# An antibody Fv against a SET domain-containing protein

The site on this SET domain-containing protein from Pseudomonadota posed a mixed chemical problem. Built largely from loops, it set hydrophobic side chains among charges and backbone polar groups, so a binder had to bury the former without leaving the latter unpaired. All structures and binding effects here came from computational modelling, and none was measured.

Target: MTIQSPSVYIKDTGTTKGRGAYASRPHAKGETVEACPVVLFTGSYTSIPEEVRKLLFNWGVLAHTTSGHCLALGYGSMYNHENPANMRYEADVELRLLRFVAIRDIAADEELTVNYNAVGGGHVSERDTWFTGQGVEPYAAESDA

Starting Fv: VH: QVQLVQSGAEVKKPGSSVKVSCKASGGSIIEMFLSWVRQAPGQGLEWMGWIDPVQDKTNYAQKFQGRVIITADESSNTAYMELNSLKSEDTAVYYCAKEELINDPDSPHLGTLVLYIWGQGTMVTVSS VL: DIVLTQTPLSLPVSLGDQASISCRSSQSLLNSDGNTYLHWYLQKPGQSPKLLIYKVSNRLSGVPDRFSGSGSGTDFTLKISRVEAEDLGVYFCSQLGDGLRSTFGAGTKLELK

The predicted pose of the binder on its target:
């Protein structure tokens, strides 16, 4: 399998999110935006440096196990959270990839996002949380109505 | 926001089957990781199985393997749990629940699955 | 198979009391990744269960800080520092295991004396 470099660029969002990943061209619904090779971590989570832990995906949940985390290479660990998002992601267990797939048409220069609170990143979630220290408060399910 | 509304109470005879529905609003059922959990009167919760429609997989608790079938239907936006060969001890309230990833506050990409959004429950009574 | 044993099965209290609920696992819940996937739910009378605490000690957003979870290995505790009327109901511990399979404790009923 050949993995092509994605049509994605990085810039400062101008918000507390910091940097974000943006589409350098349009992507159609269902298109793979990026296929990211992964580095798997199956040992103790606490032995992984904190700065790396902040970038990990729960590989276990995607592979239907309780253990296993991954670092997505390429731009895979740089996509910011949004609810609703414009991409989902899925594990290719055999090829050890995370595939980021457009769940609607995405215009050029639009920020590429996933939902950190949804299995596979692409669903609307009742909670809206992201990483600590960025000024983000979790939403309570009742308050989103 | 996602809501799960279940079908009404049922009274069944031993040996028959029941099929409980769980209709979603505020999201697509075929994109939801769903579990079914039951509760006999005055008893605790008992996990029955889950369905992951995105990856087209199911997993059933050993106790129910061979008797339970969990499905999801995109056109009606409804999940179903069918329990066959009913016995009196299958009398219970049956819940569908959407699982969610709950991320740690300091690990925004990491999470655990929890049973987050629950239907209202469906009473199934098995008696002769 | 992992068995979760809750004690007590019934816990009568007066409003304002401290309450403590135990959950014991038949084997260690410490995962090879260093996490412990033990969660606590509350089922209020006539309602569906609701998540309170995930991964031993993390309160879900909106859960009052009078609830605290602790423990490791096989022994876990949920504490309520000052019981209020809305806290009455049945508390369940649960664990997430291999195959993303869940198990539950039998429950502890928190009820007025």
């Amino acid at each position: 399998m050949t993995i092509q470099s994605p049509s994605v660029y990085i810039k400062d969002t101008g918000t507390t999110k910091g940097r974000g990943a943006y589409a350098s061209r349009p992507h159609a619904k269902g298109e793979t935006v990026e296929a990211c090779p992964v580095v798997l971590f199956t040992g103790s989570y606490t032995s992984i440096p904190e700065e790396v832990r902040k970038l990990l995906f729960n590989w276990g949940v995607l592979a239907h196990t309780t253990s296993g985390h991954c670092l997505a290479l390429g731009y895979g660990s740089m996509y910011n959270h949004e609810n609703p998002a414009n991409m989902r992601y899925e594990a290719d267990v055999e090829l050890r990839l995370l595939r980021f797939v457009a769940i609607r048409d995405i215009a050029a220069d639009e920020e590429l996002t996933v939902n950190y609170n949804a299995v596979g990143g692409g669903h609307v979630s009742e909670r809206d949380t992201w990483f600590t220290g960025q000024g983000v408060e979790p939403y309570a399910a009742e308050s989103d109505a | 926001q996602v809501q799960l509304v279940q079908s009404g109470a049922e009274v069944k005879k031993p040996g028959s089957s029941v099929k409980v529905s769980c209709k979603a609003s505020g999201g697509s059922i075929i994109e939801m990781f769903l579990s079914w959990v039951r509760q006999a009167p005055g008893q605790g919760l008992e996990w029955m199985g889950w369905i992951d429609p995105v990856q087209d997989k199911t997993n059933y608790a050993q106790k129910f393997q061979g008797r339970v079938i969990i499905t999801a239907d995109e056109s009606s936006n409804t999940a179903y749990m069918e329990l066959n060969s009913l016995k009196s001890e299958d009398t219970a309230v049956y819940y569908c629940a959407k699982e969610e990833l709950i991320n740690d506050p300091d690990s925004p990409h990491l999470g655990t699955l929890v049973l987050y959004i629950w239907g209202q429950g469906t009473m199934v009574t098995v008696s002769s | 198979d992992i068995v979760l044993t809750q004690t007590p099965l019934s816990l009568p209290v007066s409003l304002g009391d401290q309450a403590s609920i135990s959950c014991r696992s038949s084997q260690s819940l410490l995962n090879s990744d260093g996490n412990t996937y033990l969660h606590w739910y509350l089922q209020k009378p006539g309602q569906s269960p609701k998540l309170l605490i995930y991964k031993v000690s993390n309160r879900l957003s909106g859960v009052p800080d009078r609830f605290s979870g602790s423990g490791s290995g096989t022994d876990f505790t949920l504490k309520i520092s000052r019981v209020e009327a809305e806290d009455l109901g049945v508390y369940f511990c649960s664990q997430l295991g291999d195959g993303l399979r869940s198990t539950f404790g039998a429950g502890t009923k928190l009820e007025l004396k």

Numbering is sequential along each chain. Binder residues carry VH or VL, and unprefixed residues are the target's.

1. VH L113F greatly weakened predicted affinity. The leucine, in CDR-H3, had rested against V61 and V119. The phenylalanine candidate could not be placed reliably on the target, so crowding by the ring was only a guess.

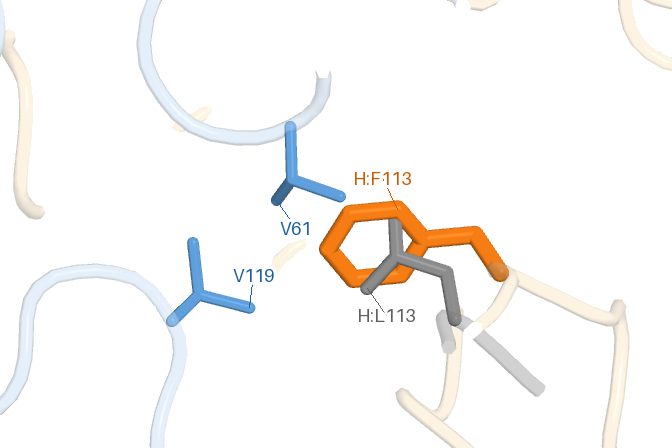
VH L113F near V61 and V119, with the old side chain gray, the new one orange and target residues blue. Only one of the repeated predictions is pictured each time, with dashes for its possible hydrogen bonds; the text goes by what most predictions agree on, which may be fewer bonds.

2. After VH P105N and H109K, predicted binding improved, making this the running best. At VH 109, histidine had contacted L56, F57 and Y116. Lysine lay along L55, F57 and Y116, paired backbones with N58 and hydrogen-bonded to the S77 backbone, suiting a long aliphatic stem with a polar tip. VH 105 only grazed the target before and after, but this candidate could not apportion credit.

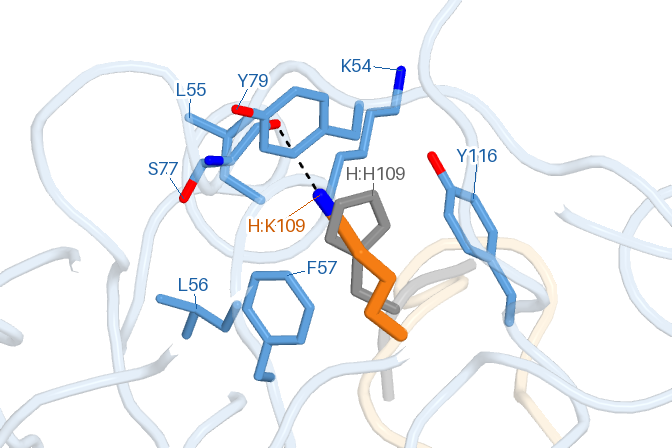
VH H109K among L55, L56, F57, S77 and Y116.

3. With VH L113F on this new background, modelled binding was far weaker than in the running best. The leucine had touched V61, and again its replacement left no trustworthy pose, suggesting little room for an aromatic ring.

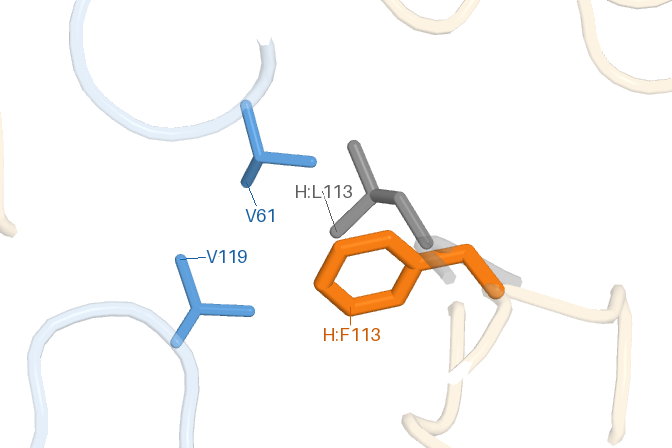
VH L113F beside V61 and V119.

4. VL G97D with L100T was predicted to bind more loosely than the running best. In CDR-L3, the leucine had covered V61, H64 and T65, whereas threonine merely brushed the first two. Aspartate found no lasting partner where glycine had grazed T66. Lost hydrophobic cover was plausible, though either swap could have been responsible.

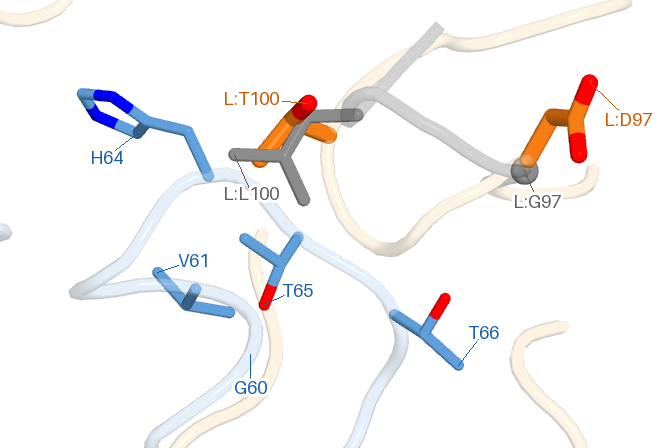
VL G97D and L100T near V61, H64, T65 and T66.

5. VH K57R left predicted affinity about as it was, and was not kept. Arginine preserved the lysine's contact with H64 and added a hydrogen bond to it. Meanwhile CDR-H3 gained some packing but lost bonds to N117 and S77, perhaps an even trade.

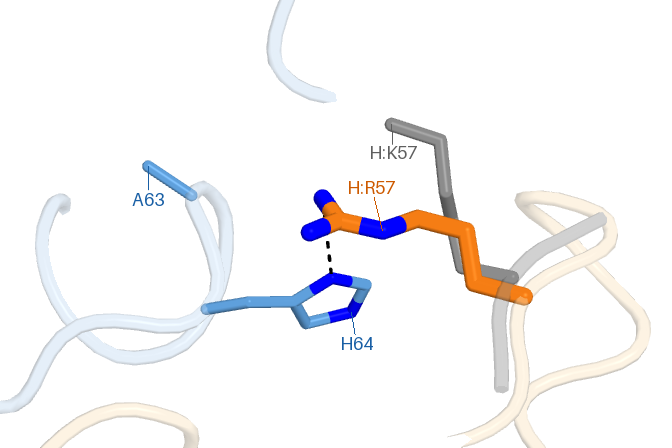
VH K57R beside A63 and H64.

6. After VH V54T, computed binding remained comparable, and valine stayed. It had leaned on R88, while the similarly sized but more polar threonine held no persistent contact. That CDR-H2 contact apparently contributed little.

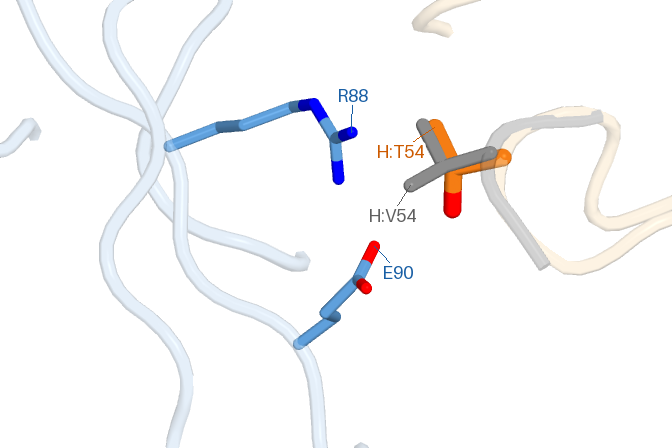
VH V54T near R88 and E90.

7. In the VL L100Q candidate, predicted binding was weaker than in the running best. Glutamine still touched H64 and hydrogen-bonded to its backbone, but gave up V61 and T65, and VL N31 lost its bond to the T66 backbone. As with threonine, a polar group seemed a poor substitute for leucine's hydrophobic surface.

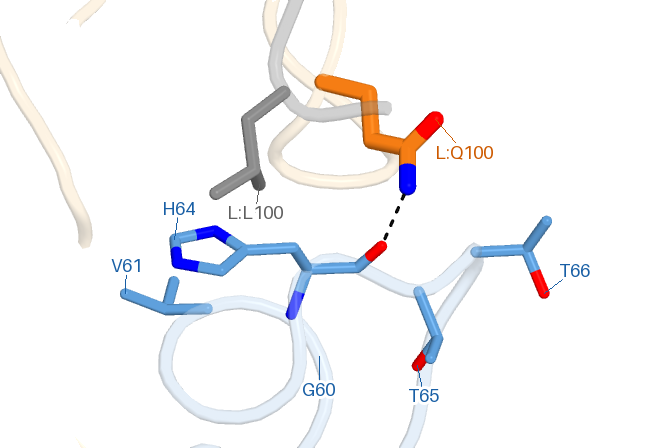
VL L100Q near V61, H64, T65 and T66.

8. VH E100S was predicted to be roughly indistinguishable from the running best, and was dropped. Glutamate had lain against S125 and E126, bonding to the latter's backbone. In a shifted pose, serine hydrogen-bonded to E126 and VH K98 formed a salt bridge with it, possibly offsetting contacts lost elsewhere.

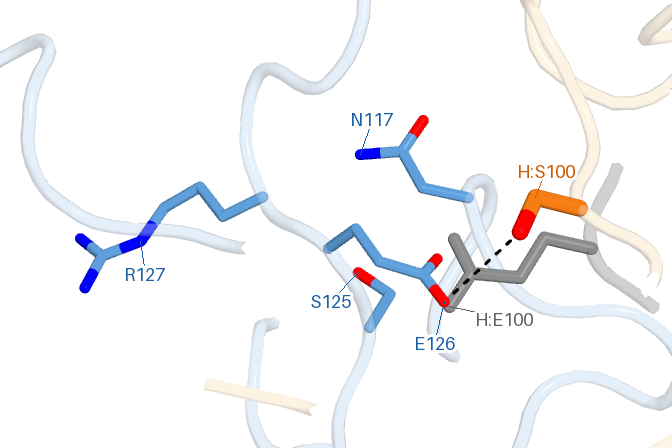
VH E100S near S125, E126 and R127.

9. VH L101G improved predicted affinity and was carried forward. Leucine had contacted V61, N117, A118 and V119, its backbone bonding to N117, while glycine only skimmed N117 and V119. Those losses did not explain the gain. Glycine's flexibility may have let CDR-H3 settle differently, since VH P108 moved from K54 and Y116 onto Y45, L56 and H69.

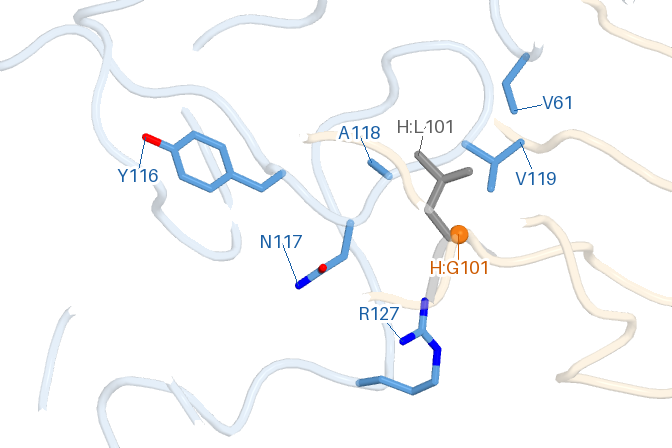
VH L101G near V61, N117, A118 and V119.

10. After VH Q55E, modelled binding deteriorated sharply. Glutamine had hydrogen-bonded to H64 and to the backbones of L62 and A91. Glutamate still touched H64 but lost those bonds and sat close to E90. The likely costs were charge repulsion and a carboxylate's inability to donate hydrogen bonds.

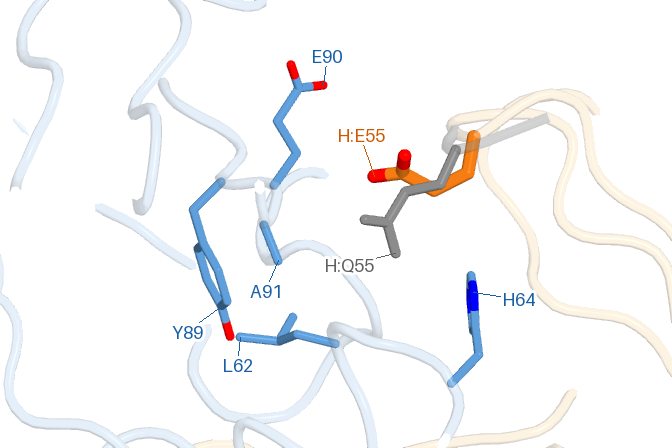
VH Q55E among L62, H64, E90 and A91.

11. In the VH I102P candidate, predicted binding was much weaker than in the running best. Isoleucine had scarcely reached R127 and proline made no stable contact, so the contacts explained little. Proline may have restricted the loop's backbone unfavorably.

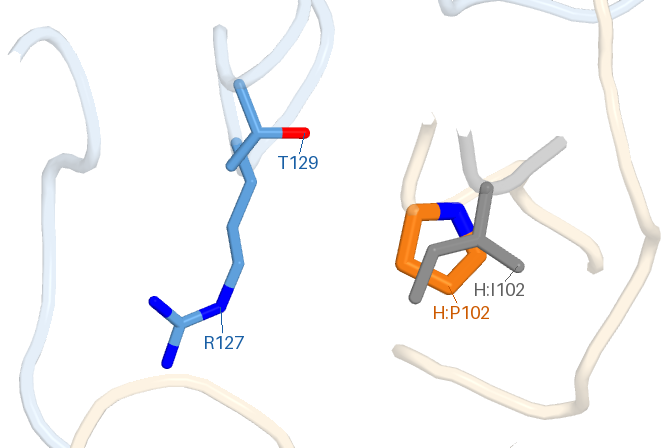
VH I102P near R127 and T129.

12. VH L110W with VH Y116L was predicted to bind far more loosely than the running best. Tryptophan kept the leucine's packing on V61, L62, Y89 and A118 and added V119, but VH 109 and 110 both lost backbone bonds to N58. At VH 116, leucine abandoned the tyrosine's contacts with E126 and R127. Neither swap was tested alone.

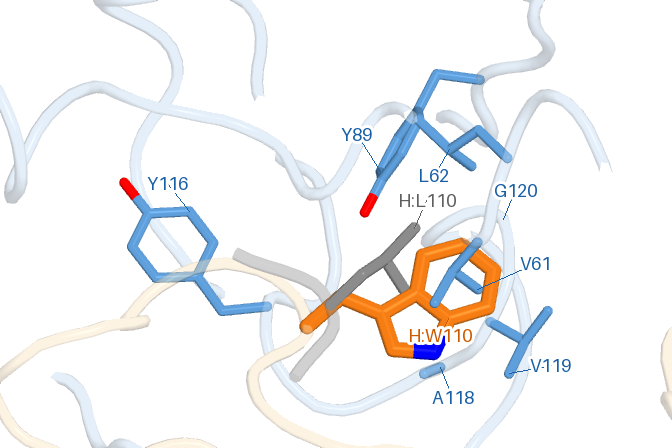
VH L110W among V61, L62, Y89, A118 and V119.

13. VH N105P with K109H, restoring both starting residues, greatly weakened predicted affinity. The pose shifted, and although histidine retained the lysine's packing partners, the bonds to the L56, N58 and S77 backbones disappeared. Proline also lost the asparagine's backbone bond to K54. Packing alone seemed insufficient along this stretch.

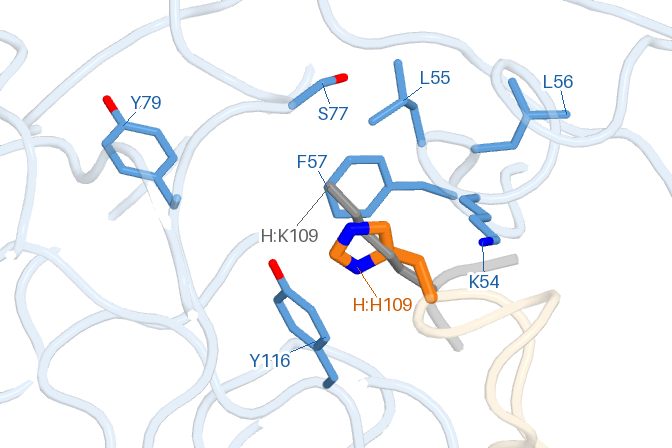
VH K109H among L55, L56, F57, S77 and Y116.

14. After VH P108V, computed binding improved, giving a new running best. Valine kept the proline's contacts with Y45, L56 and H69 and added R53, F57 and N58. A branched hydrophobe on a less constrained backbone may have fitted this patch more fully, though the pose also shifted, bringing VH E31 onto G120 and VH E100 onto V124.

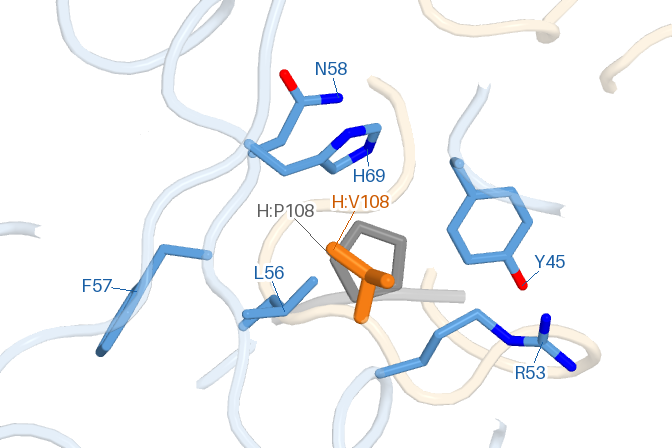
VH P108V among Y45, R53, L56, F57, N58 and H69.

15. With VH N105P alone, predicted binding was far weaker than in the running best. Neither residue held the target steadily, yet the pose moved and VH E100 lost its salt bridge to R127. Position 105 therefore mattered in its own right, probably through loop shape.

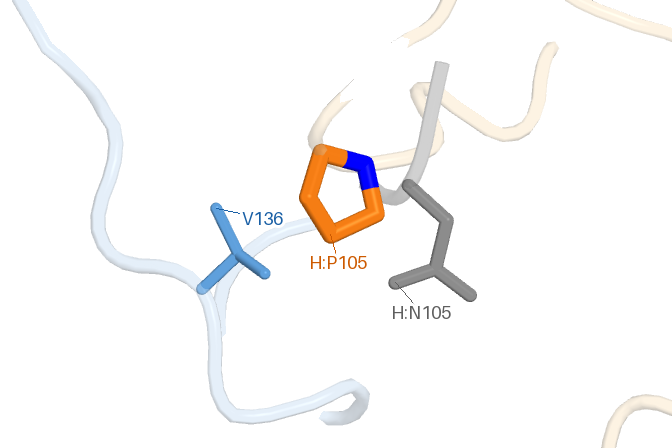
VH N105P with V136.

16. VH Q55E with VL S32Y was predicted to bind more loosely than the running best. Glutamate again approached E90, losing the L62 backbone bond and the H64 contact. Tyrosine replaced the serine's hydrogen bond to S67 with packing. The earlier single swap made glutamate the suspect, but the changed background left tyrosine's effect unresolved.

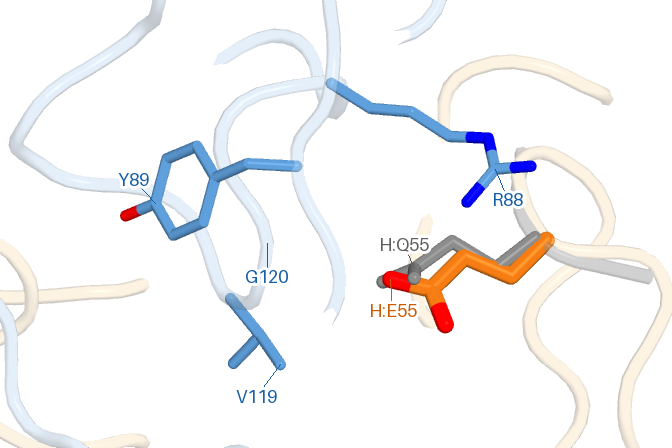
VH Q55E near R88, Y89, V119 and G120, with the old binder laid onto the new pose.

Candidate 14 was the best overall, carrying VH L101G, P105N, P108V and H109K with VL unchanged. It was predicted to bind far better than the start, through a confidently modelled interface.

Final Fv: VH: QVQLVQSGAEVKKPGSSVKVSCKASGGSIIEMFLSWVRQAPGQGLEWMGWIDPVQDKTNYAQKFQGRVIITADESSNTAYMELNSLKSEDTAVYYCAKEEGINDNDSVKLGTLVLYIWGQGTMVTVSS VL: DIVLTQTPLSLPVSLGDQASISCRSSQSLLNSDGNTYLHWYLQKPGQSPKLLIYKVSNRLSGVPDRFSGSGSGTDFTLKISRVEAEDLGVYFCSQLGDGLRSTFGAGTKLELK

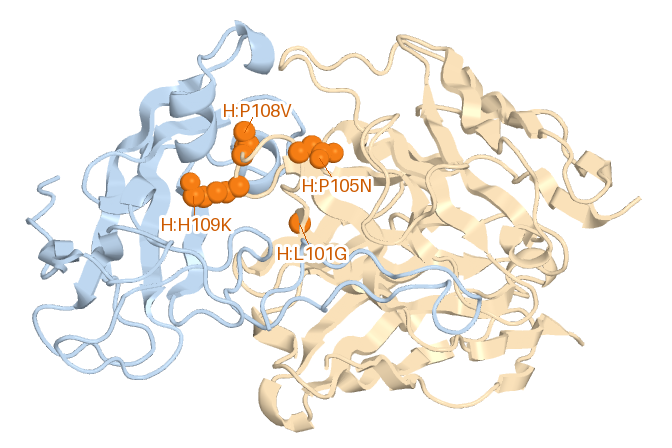
The final complex, with the target pale blue, the binder pale orange and side chains that differ from the start as orange spheres.

The predictions favored an interface centered on CDR-H3 that combined aliphatic packing with backbone hydrogen bonds. That meant valine at VH 108 against Y45, L56 and H69, leucine at VH 110 against V61, L62 and Y89, and leucine at VH 113 on V61. Lysine at VH 109 paired backbones with L56 and N58, although its benefit was never separated from that of VH N105. Glycine at VH 101 and asparagine at VH 105 seemed to serve the loop's shape. Around H64, the models preferred a neutral amide at VH 55 and a hydrophobic leucine at VL 100, while tolerating conservative swaps at VH 54 and 57. They disfavored proline at VH 102 or 105, phenylalanine at VH 113, polar replacements at VL 100, and a negative charge beside the target's E90.